Nanobody recognition of a Clp R domain

The surface this nanobody covers on its target, a Clp R domain-containing protein from Actinomycetota, is made up of the N-terminal segment, the helix that follows it, and a loop and helix from later in the chain. Aromatic and aliphatic side chains lie there among charged ones. Every structure and every effect on binding described here is predicted by computation, not measured.

Target sequence: MFERFTEGARQVVVLAQDEARKLCHHYIGTEHLLLGLLVEGRGPAAQVLDERGLRAADLRRRILLIVGGEGLDPEALATLGIDLDEVRRATESAFGPGALDSTGRKPPTGHIPFTPRAKKVLELSLREAQRLQHGSIGTGHILLGLIREGKGVAAKVLADVGCDLDGLRDDITRMIEPTTE

Starting nanobody: QVQLVESGGGLVQAGGSLTLSCVASGRLFMLLTMGWFRQAPGKEREFVAAIRGITGNTNYADSVKGRFTISRDDAKNTVYLQMNSLKPEETAVYYCAASESGTVSPLDEDYDYWGQGTQVTVSS

Predicted starting complex, target first:
């Protein structure tokens, strides 16, 4: 069986790298794959997550609480409610454009590597497509892989917002199941 | 668009070793199956080895099993071919190839992107 990532699933991986860069993270973790699913916005994973009220801006904020924003002052984050864009805007408003570049770490350039858990999510996405006898790996399979991995920052964020992971698994499986034999 | 650049070719004596490298451009390297093919003068291009993205599953032509090792470093967007115990008949242009397919295929039509090739010459 040949499993090929769909265009939507490839876009999720691209967007995960962009999200990691936006957060000044030097790695692509499970949390960035989760953000990529939401920001991609068009496939079955985005639809199921959207129906549960999950929004990229809120998850980005929660991710920063868990892993921190590299190069940003913890007191500034606490004062401004942890929205990275809000902190950046407030700091540049007070000190001028580029203030974070002179006092904190810069966003990574070039290729950003995946963490072991993020690689596991993509491996599990393939295994979910195989289990469902699907010939391609879509955004729904990436979401299933995220749920199945179960121990990364993405899983913690989903738990912290009260997301019923069994229900999420069932909903996404139901949405993508009809393409089997 | 993926661009592939091979390096590491050259002249080596029979029984010697050589490592080929291929650097890929683009942000999706981890998802690509990477392969090595070779073409000797007057012969058809033939499969040498492939390695799947994500899982790292490999496939080797029977003629190179046990002597050649394909590996990848996703952090550097690079695939390698370690060639040991080289034989004169392995003199060829070696091509790096990439596929968006999810399996390690020996068929050159399953590969979407190709490098320009690097010459390997094995002298007796």
């Amino acid at each position: 069986m040949f499993e090929r990532f769909t265009e939507g699933a490839r876009q999720v991986v691209v967007l995960a790298q962009d999200e990691a860069r936006k957060l000044c993270h030097h790695y692509i973790g499970t949390e960035h794959l989760l953000l990529g699913l939401l920001v991609e916005g068009r496939g079955p994973a985005a639809q199921v997550l959207d129906e549960r009220g999950l929004r990229a801006a809120d998850l980005r904020r929660r991710i920063l609480l868990i892993v921190g924003g590299e190069g940003l002052d913890p007191e500034a984050l606490a004062t401004l409610g942890i929205d990275l864009d809000e902190v950046r805007r407030a700091t540049e408003s007070a000190f001028g454009p580029g203030a974070l570049d002179s006092t904190g770490r810069k966003p990574p350039t070039g290729h950003i590597p995946f963490t072991p858990r993020a690689k596991k999510v993509l491996e599990l996405s393939l295994r979910e497509a195989q289990r469902l006898q699907h010939g391609s790996i879509g955004t729904g399979h990436i979401l299933l892989g995220l749920i199945r991995e179960g121990k990364g920052v993405a899983a913690k964020v989903l738990a912290d917002v009260g997301c019923d992971l069994d229900g999420l698994r069932d909903d996404i499986t139901r949405m993508i199941e009809p393409t089997t034999e | 668009q993926v661009q592939l650049v091979e390096s590491g070719g050259g002249l080596v004596q029979a029984g010697g070793s050589l490592t080929l490298s291929c650097v890929a451009s683009g942000r999706l390297f981890m998802l690509l199956t990477m392969g090595w093919f070779r073409q000797a003068p007057g012969k058809e291009r033939e499969f040498v080895a492939a390695i799947r993205g994500i899982t790292g599953n490999t496939n080797y032509a029977d003629s190179v099993k046990g002597r050649f090792t394909i590996s990848r470093d996703d952090a550097k967007n690079t695939v390698y071919l370690q060639m040991n115990s080289l034989k004169p008949e392995e003199t060829a242009v070696y091509y790096c190839a990439a596929s968006e397919s999810g399996t390690v295929s020996p068929l050159d039509e399953d590969y979407d992107y190709w490098g320009q090739g690097t010459q390997v010459t094995v002298s007796s």

Residues are numbered sequentially along each chain, without antibody numbering. In the starting model, CDR1 lays Arg27 against the target's Val14 and Gln17, with a salt bridge to Asp18. The binder's Leu28, Met30 and Leu31 supply nonpolar contacts nearby. CDR2 meets the helix bearing the target's Leu122, Glu123 and Leu126, CDR3 reaches its Phe2 and Arg4, and the framework hydrogen-bonds to its His111. Each step edits the parent sequence, meaning the best binder so far, and is compared with it.

The first step is I54T+T103D, and predicted affinity falls steeply. In the parent, CDR2's Ile54 rests on the target's Leu122 and Glu123, while CDR3's Thr103 lies against its Phe2. The variant has no reliable bound model. Both edits put more polar groups beside hydrocarbon, which may be costly, but their effects cannot be separated. The parent stays.

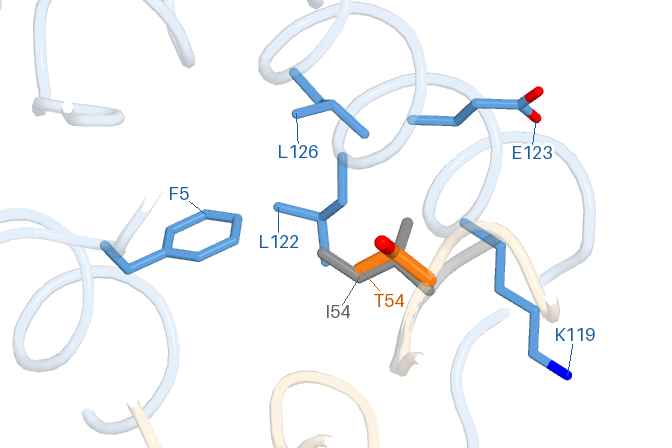
I54T overlaid on the parent's pose near the target's Phe5, Leu122 and Glu123, with the old side chain gray, the new one orange and target residues blue. Dashes in these pictures mark polar contacts in a single prediction; some don't hold up in repeat predictions, and the text doesn't count them.

With M30Y+S101E, computed binding goes far down. Met30 in CDR1 fits against the target's Phe114, Lys119 and Leu122, whereas Ser101 in CDR3 only grazes Phe2 and Arg4. The variant cannot be placed with confidence. A rigid tyrosine ring may not fit where flexible methionine does, though the added charge could also be responsible. Neither edit is kept.

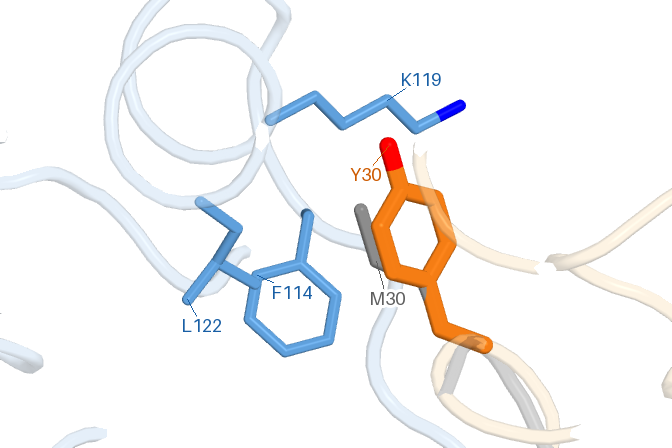
M30Y overlaid on the parent's pose, with the target's Phe114, Lys119 and Leu122.

L31K, made alone, brings a large fall in predicted affinity and is discarded. The CDR1 leucine sits against the target's Phe5, and with lysine no dependable complex emerges. The likely reason is that a charged amine must shed water to occupy a nonpolar site and gets little in return.

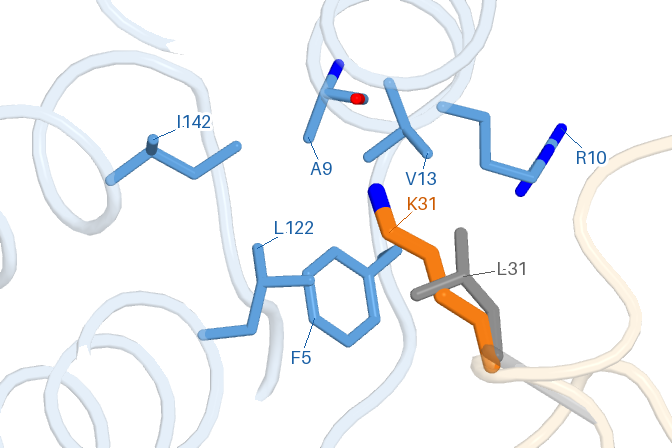
L31K overlaid on the parent's pose, among the target's Phe5, Arg10, Val13 and Leu122.

Next comes G102R+D112N, for which computed binding goes down sharply. Both positions are in CDR3, where Gly102 just brushes the target's Glu3 and Asp112 has no persistent partner. These sparse contacts do not explain why the pose becomes uncertain. Glycine may permit a loop shape that arginine resists, but the parent is retained without that being settled.

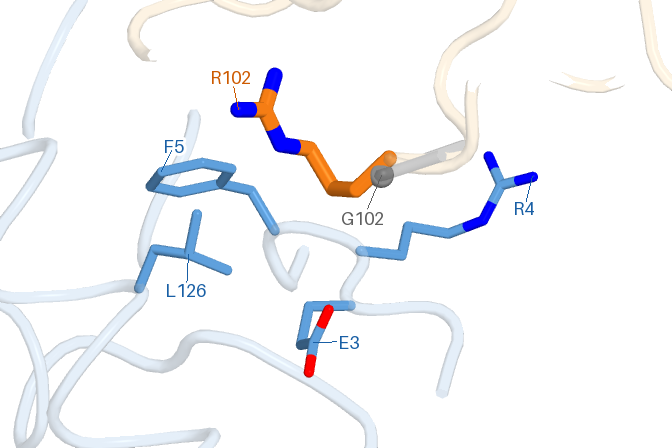
G102R overlaid on the parent's pose, beside the target's Glu3, Arg4 and Phe5.

The pair L28F+G102H also makes predicted affinity fall a long way. Leu28 of CDR1 nestles against the target's Arg10, Val13 and Val14. Phenylalanine preserves the nonpolar character but is wider and flatter, while histidine adds bulk at the CDR3 glycine. Either could spoil the fit, and no trustworthy pose is available to decide. Both are dropped.

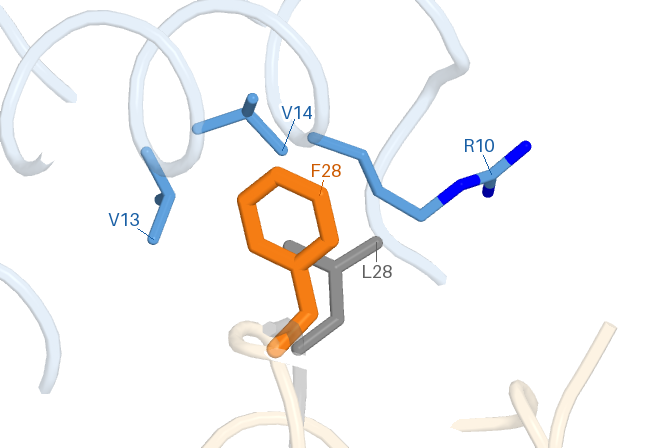
L28F overlaid on the parent's pose, against the target's Arg10, Val13 and Val14.

After T55R+T103W, computed binding goes down heavily. Thr55 in CDR2 skims the target's Glu123 and Leu126, and the binder's Thr103 touches Phe2. In principle arginine could pair with the glutamate and tryptophan could stack on the phenyl ring, but no convincing complex forms, perhaps for lack of room. The parent is unchanged.

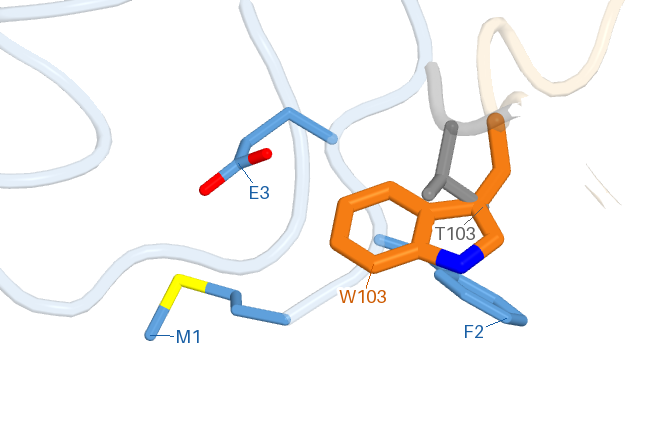
T103W overlaid on the parent's pose, near the target's Met1, Phe2 and Glu3.

With I54L+E109R, predicted affinity rises greatly. The binder's Leu54 keeps isoleucine's contacts with the target's Leu122 and Glu123 and also reaches Phe5, while framework Asn77 loses its hydrogen bond to the target's His111. Position 109 in CDR3 has no lasting target contact before or after. Fuller nonpolar packing is one possible cause, and an indirect effect of the charge reversal is another. Both edits enter the parent sequence.

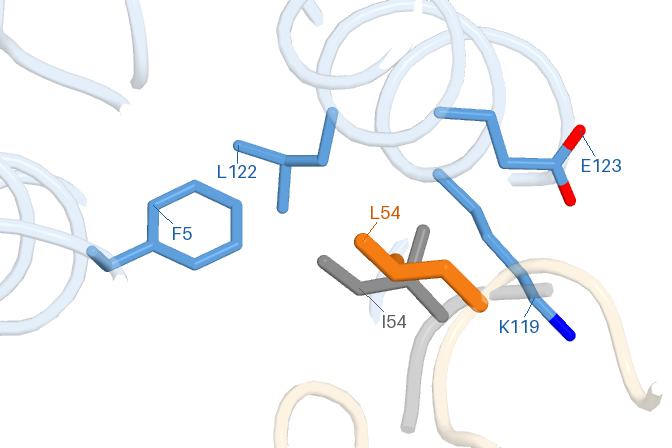
I54L, with the target's Phe5, Lys119, Leu122 and Glu123.

On this new parent, R27Y+G102K sends computed binding far down. The binder's Arg27 forms a salt bridge with the target's Asp18 and a backbone hydrogen bond to Gln17, and its Gly102 now bonds backbone to backbone with the target's Glu3. Tyrosine cannot replace the ion pair, and lysine may distort the CDR3 backbone. The variant's placement is uncertain, and it is set aside.

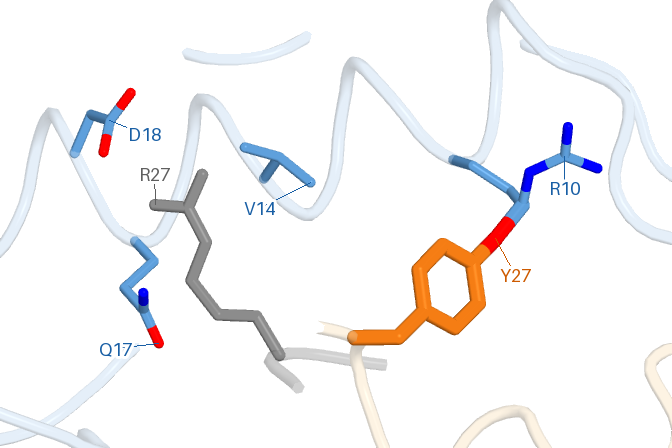
R27Y, with the target's Arg10, Val14, Gln17 and Asp18.

The single edit S101D makes predicted affinity fall. The binder's serine is only in glancing contact with the target's Glu3 and Arg4, and aspartate gains a salt bridge to Arg4. That arginine already pairs with the binder's Glu100, so another carboxylate may add little while paying for lost water and proximity to other acids. Serine is retained.

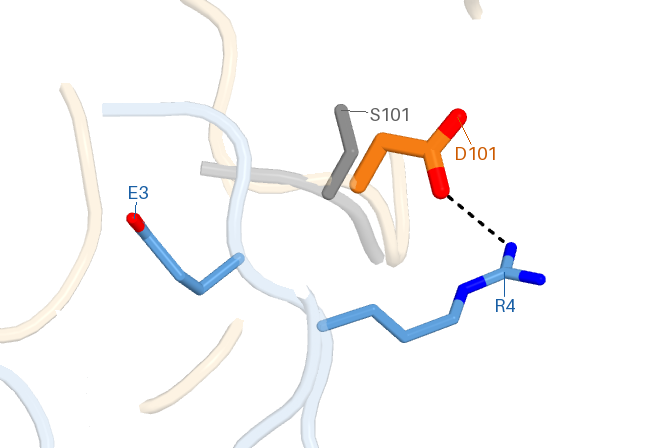
S101D beside the target's Glu3 and Arg4.

For M30E, computed binding goes down by a wide margin. The binder's methionine lies on the target's Phe114 and Leu122, and glutamate leaves no credible pose. The two side chains are similar in length, which suggests that the difficulty is a charge placed on a hydrophobic patch. Met30 stays.

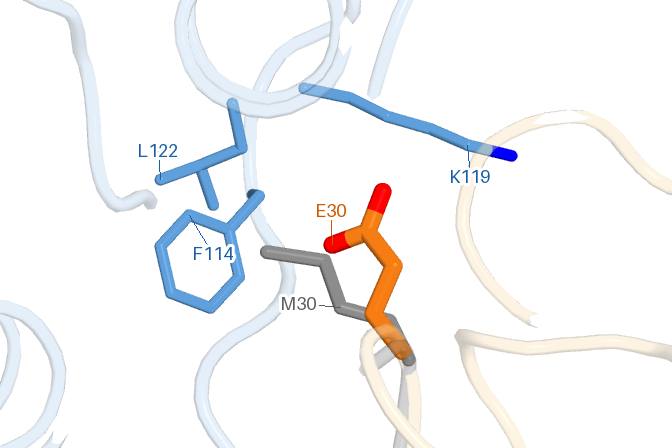
M30E overlaid on the parent's pose, with the target's Phe114, Lys119 and Leu122.

Predicted affinity under R27T+T103I falls. The binder's Thr27 hydrogen-bonds to the target's Gln17 and touches Phe114, but gives up the Asp18 salt bridge and the Val14 contact. In CDR3, Ile103 meets the target's Phe2 as threonine does. The lost ion pair is a plausible cost, though this step does not isolate it. The pair is not adopted.

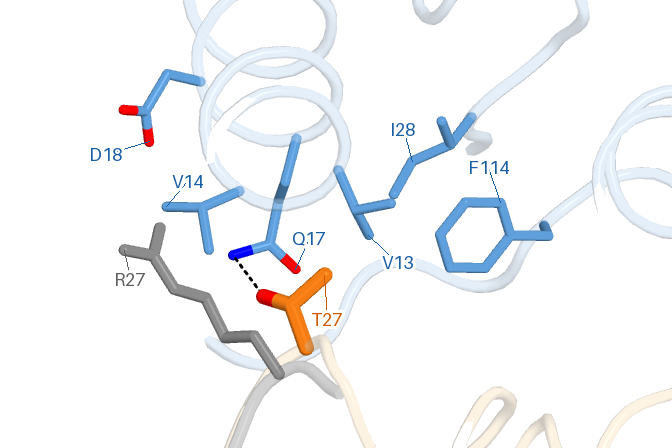
R27T, with the target's Val14, Gln17, Asp18 and Phe114.

T103I is then made by itself, and computed binding goes down. Both binder side chains lie against the target's Phe2, so the contacts offer no explanation. Extra hydrocarbon brings no predicted benefit here, and the previous decline cannot simply be assigned to R27T. Thr103 remains.

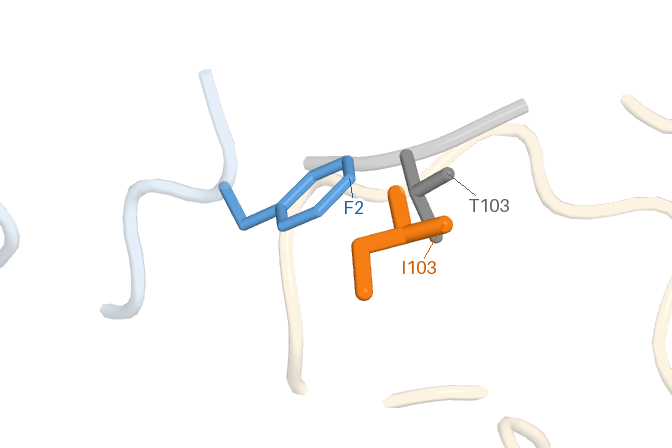
T103I next to the target's Phe2.

With R27A+L28V, predicted affinity falls. Ala27 touches the target's Val13 and Gln17 but cannot pair with Asp18, and Val28 keeps only Arg10, losing both target valines. Elsewhere the binder's Asn77 regains its bond to His111, and its Glu100 gains a salt bridge to Arg10. These apparently fail to offset the shortened CDR1 side chains, and the parent stands.

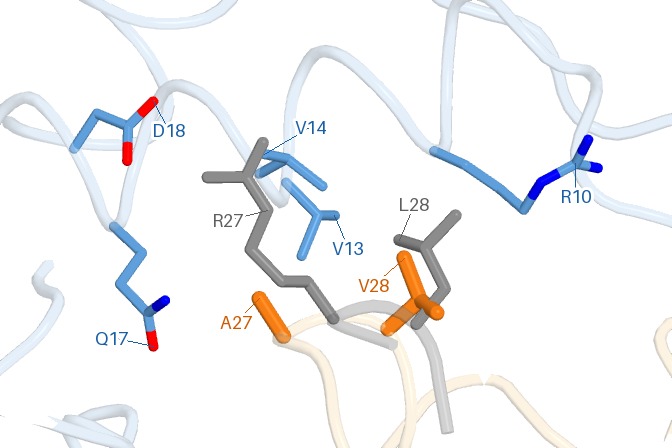
R27A+L28V, with the target's Arg10, Val13, Val14, Gln17 and Asp18.

L31D+S101E takes computed binding steeply down. The binder's Leu31 normally covers the target's Phe5, and its Ser101 sits at the edge of Glu3 and Arg4. No well-defined complex remains. The result fits the earlier losses from a charge at 31 and an acid at 101, and either could contribute. Neither is carried forward.

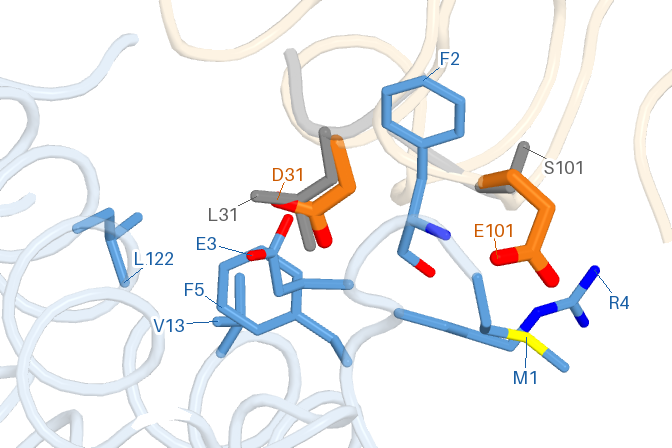
L31D+S101E overlaid on the parent's pose, near the target's Glu3, Arg4, Phe5 and Val13.

The step R27W+R52K gives a large fall in predicted affinity. The parent's Arg27 pairs with the target's Asp18, while Arg52 in CDR2 pairs with Glu3 and leans on Leu126. Tryptophan removes one charge, and lysine keeps the other with a different reach. The pose is too uncertain to apportion the loss, and both arginines stay.

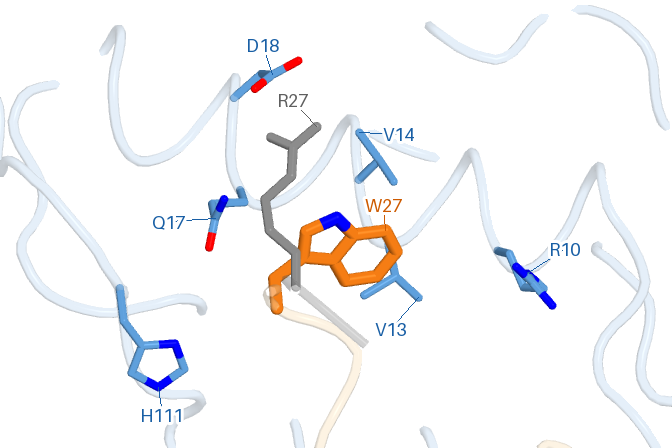
R27W, with the target's Val14, Gln17, Asp18 and His111.

With E100Y alone, computed binding goes up strongly. The CDR3 glutamate's salt bridge to the target's Arg4 disappears. Instead, Tyr100 lies against the target's Arg10 and bonds backbone to backbone with its Phe5. The pose shifts, so that the binder's Leu31 also reaches Arg10 and Val13, and its Arg52 trades Glu3 for Glu123. The binder's Met30 leaves Leu122, and its Arg27 no longer presses against Gln17. An aromatic ring suits arginine's flat, charged end, but the gain may belong to the whole reseating. Tyr100 joins the parent sequence.

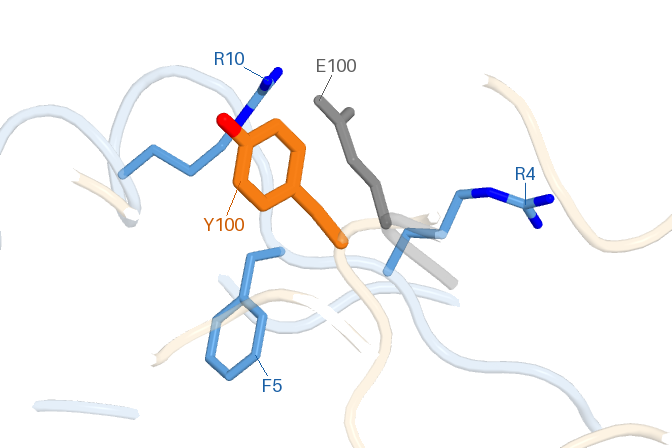
E100Y, with the target's Arg4, Phe5 and Arg10.

M30E is now made in this background, and predicted affinity falls sharply. The binder's methionine rests on the target's Val13 and Phe114. The glutamate variant binds in a different pose, touching the target's Arg4 and Phe5, hydrogen-bonding to the Phe5 backbone and forming a salt bridge with Arg10. The charge apparently finds partners only by abandoning a better arrangement. Methionine is kept.

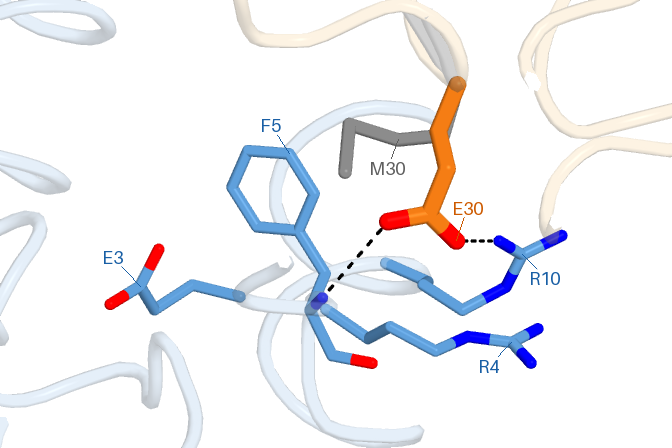
M30E, with the parent overlaid on the new pose, near the target's Arg4, Phe5 and Arg10.

With R52S+L54I, computed binding goes up. Ser52 gives up arginine's salt bridge to the target's Glu123 and makes no consistent contact. Where the parent's Leu54 meets only the target's Leu122, Ile54 reaches Phe5, Leu122 and Leu126, and the binder's Tyr100 also settles onto Phe5. Removing a long side chain may allow closer packing, although neither edit is tested alone. Both are kept.

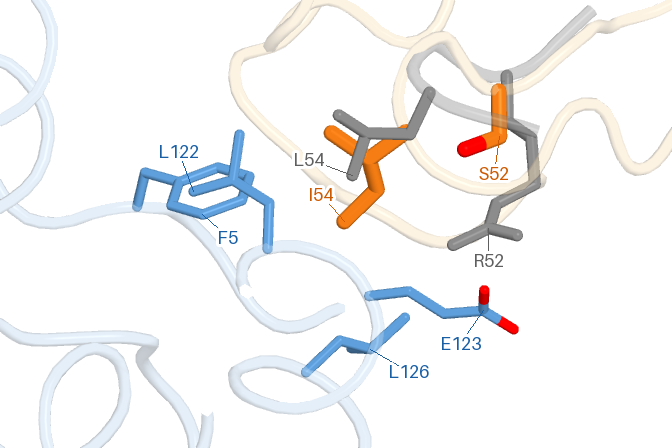
R52S+L54I, with the target's Phe5, Leu122, Glu123 and Leu126.

This variant is the best overall, with a confidently modelled interface and predicted affinity far above the start. It carries R52S+E100Y+E109R, position 54 having returned to isoleucine.

Final nanobody: QVQLVESGGGLVQAGGSLTLSCVASGRLFMLLTMGWFRQAPGKEREFVAAISGITGNTNYADSVKGRFTISRDDAKNTVYLQMNSLKPEETAVYYCAASYSGTVSPLDRDYDYWGQGTQVTVSS

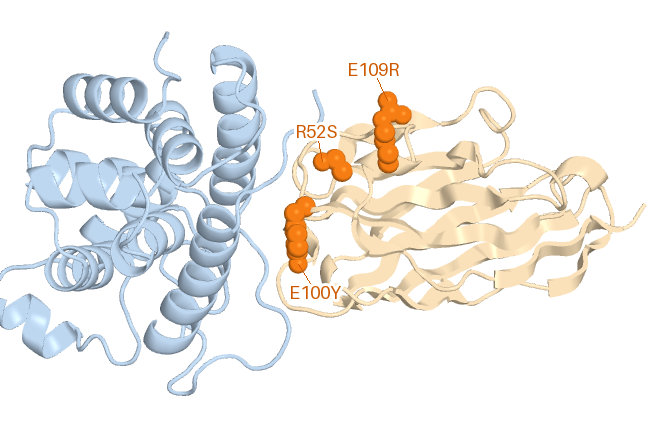
The whole final complex, with the target pale blue, the binder pale orange and side chains that differ from the start as orange spheres.

The predictions favor a binder that covers the target's Phe5, Val13, Val14, Phe114, Leu122 and Leu126 with medium-sized nonpolar side chains: leucine at 28 and 31, methionine at 30, and isoleucine or leucine at 54. They favor tyrosine at 100, against the target's Phe5 and Arg10, and are consistent with keeping arginine at 27 opposite Asp18. In the final model, CDR3 follows the target's N-terminal segment, with the binder's Ser99, Ser101, Ser105 and Asp110 around Phe2 and its Asp112 paired with Arg4. Small residues appear to suit 101 to 103, although Gly102 is only ever replaced alongside another edit. Serine at 52 and arginine at 109 arrive in favorable pairs, so their separate worth is unknown.

The predictions disfavor charges at 30 and 31, acids at 101 and isoleucine at 103, and every variant with an aromatic ring at 27, 28 or 30 fares poorly, always with a second edit present. Above all, they favor close nonpolar fit over added salt bridges, which can form here even as computed binding goes down.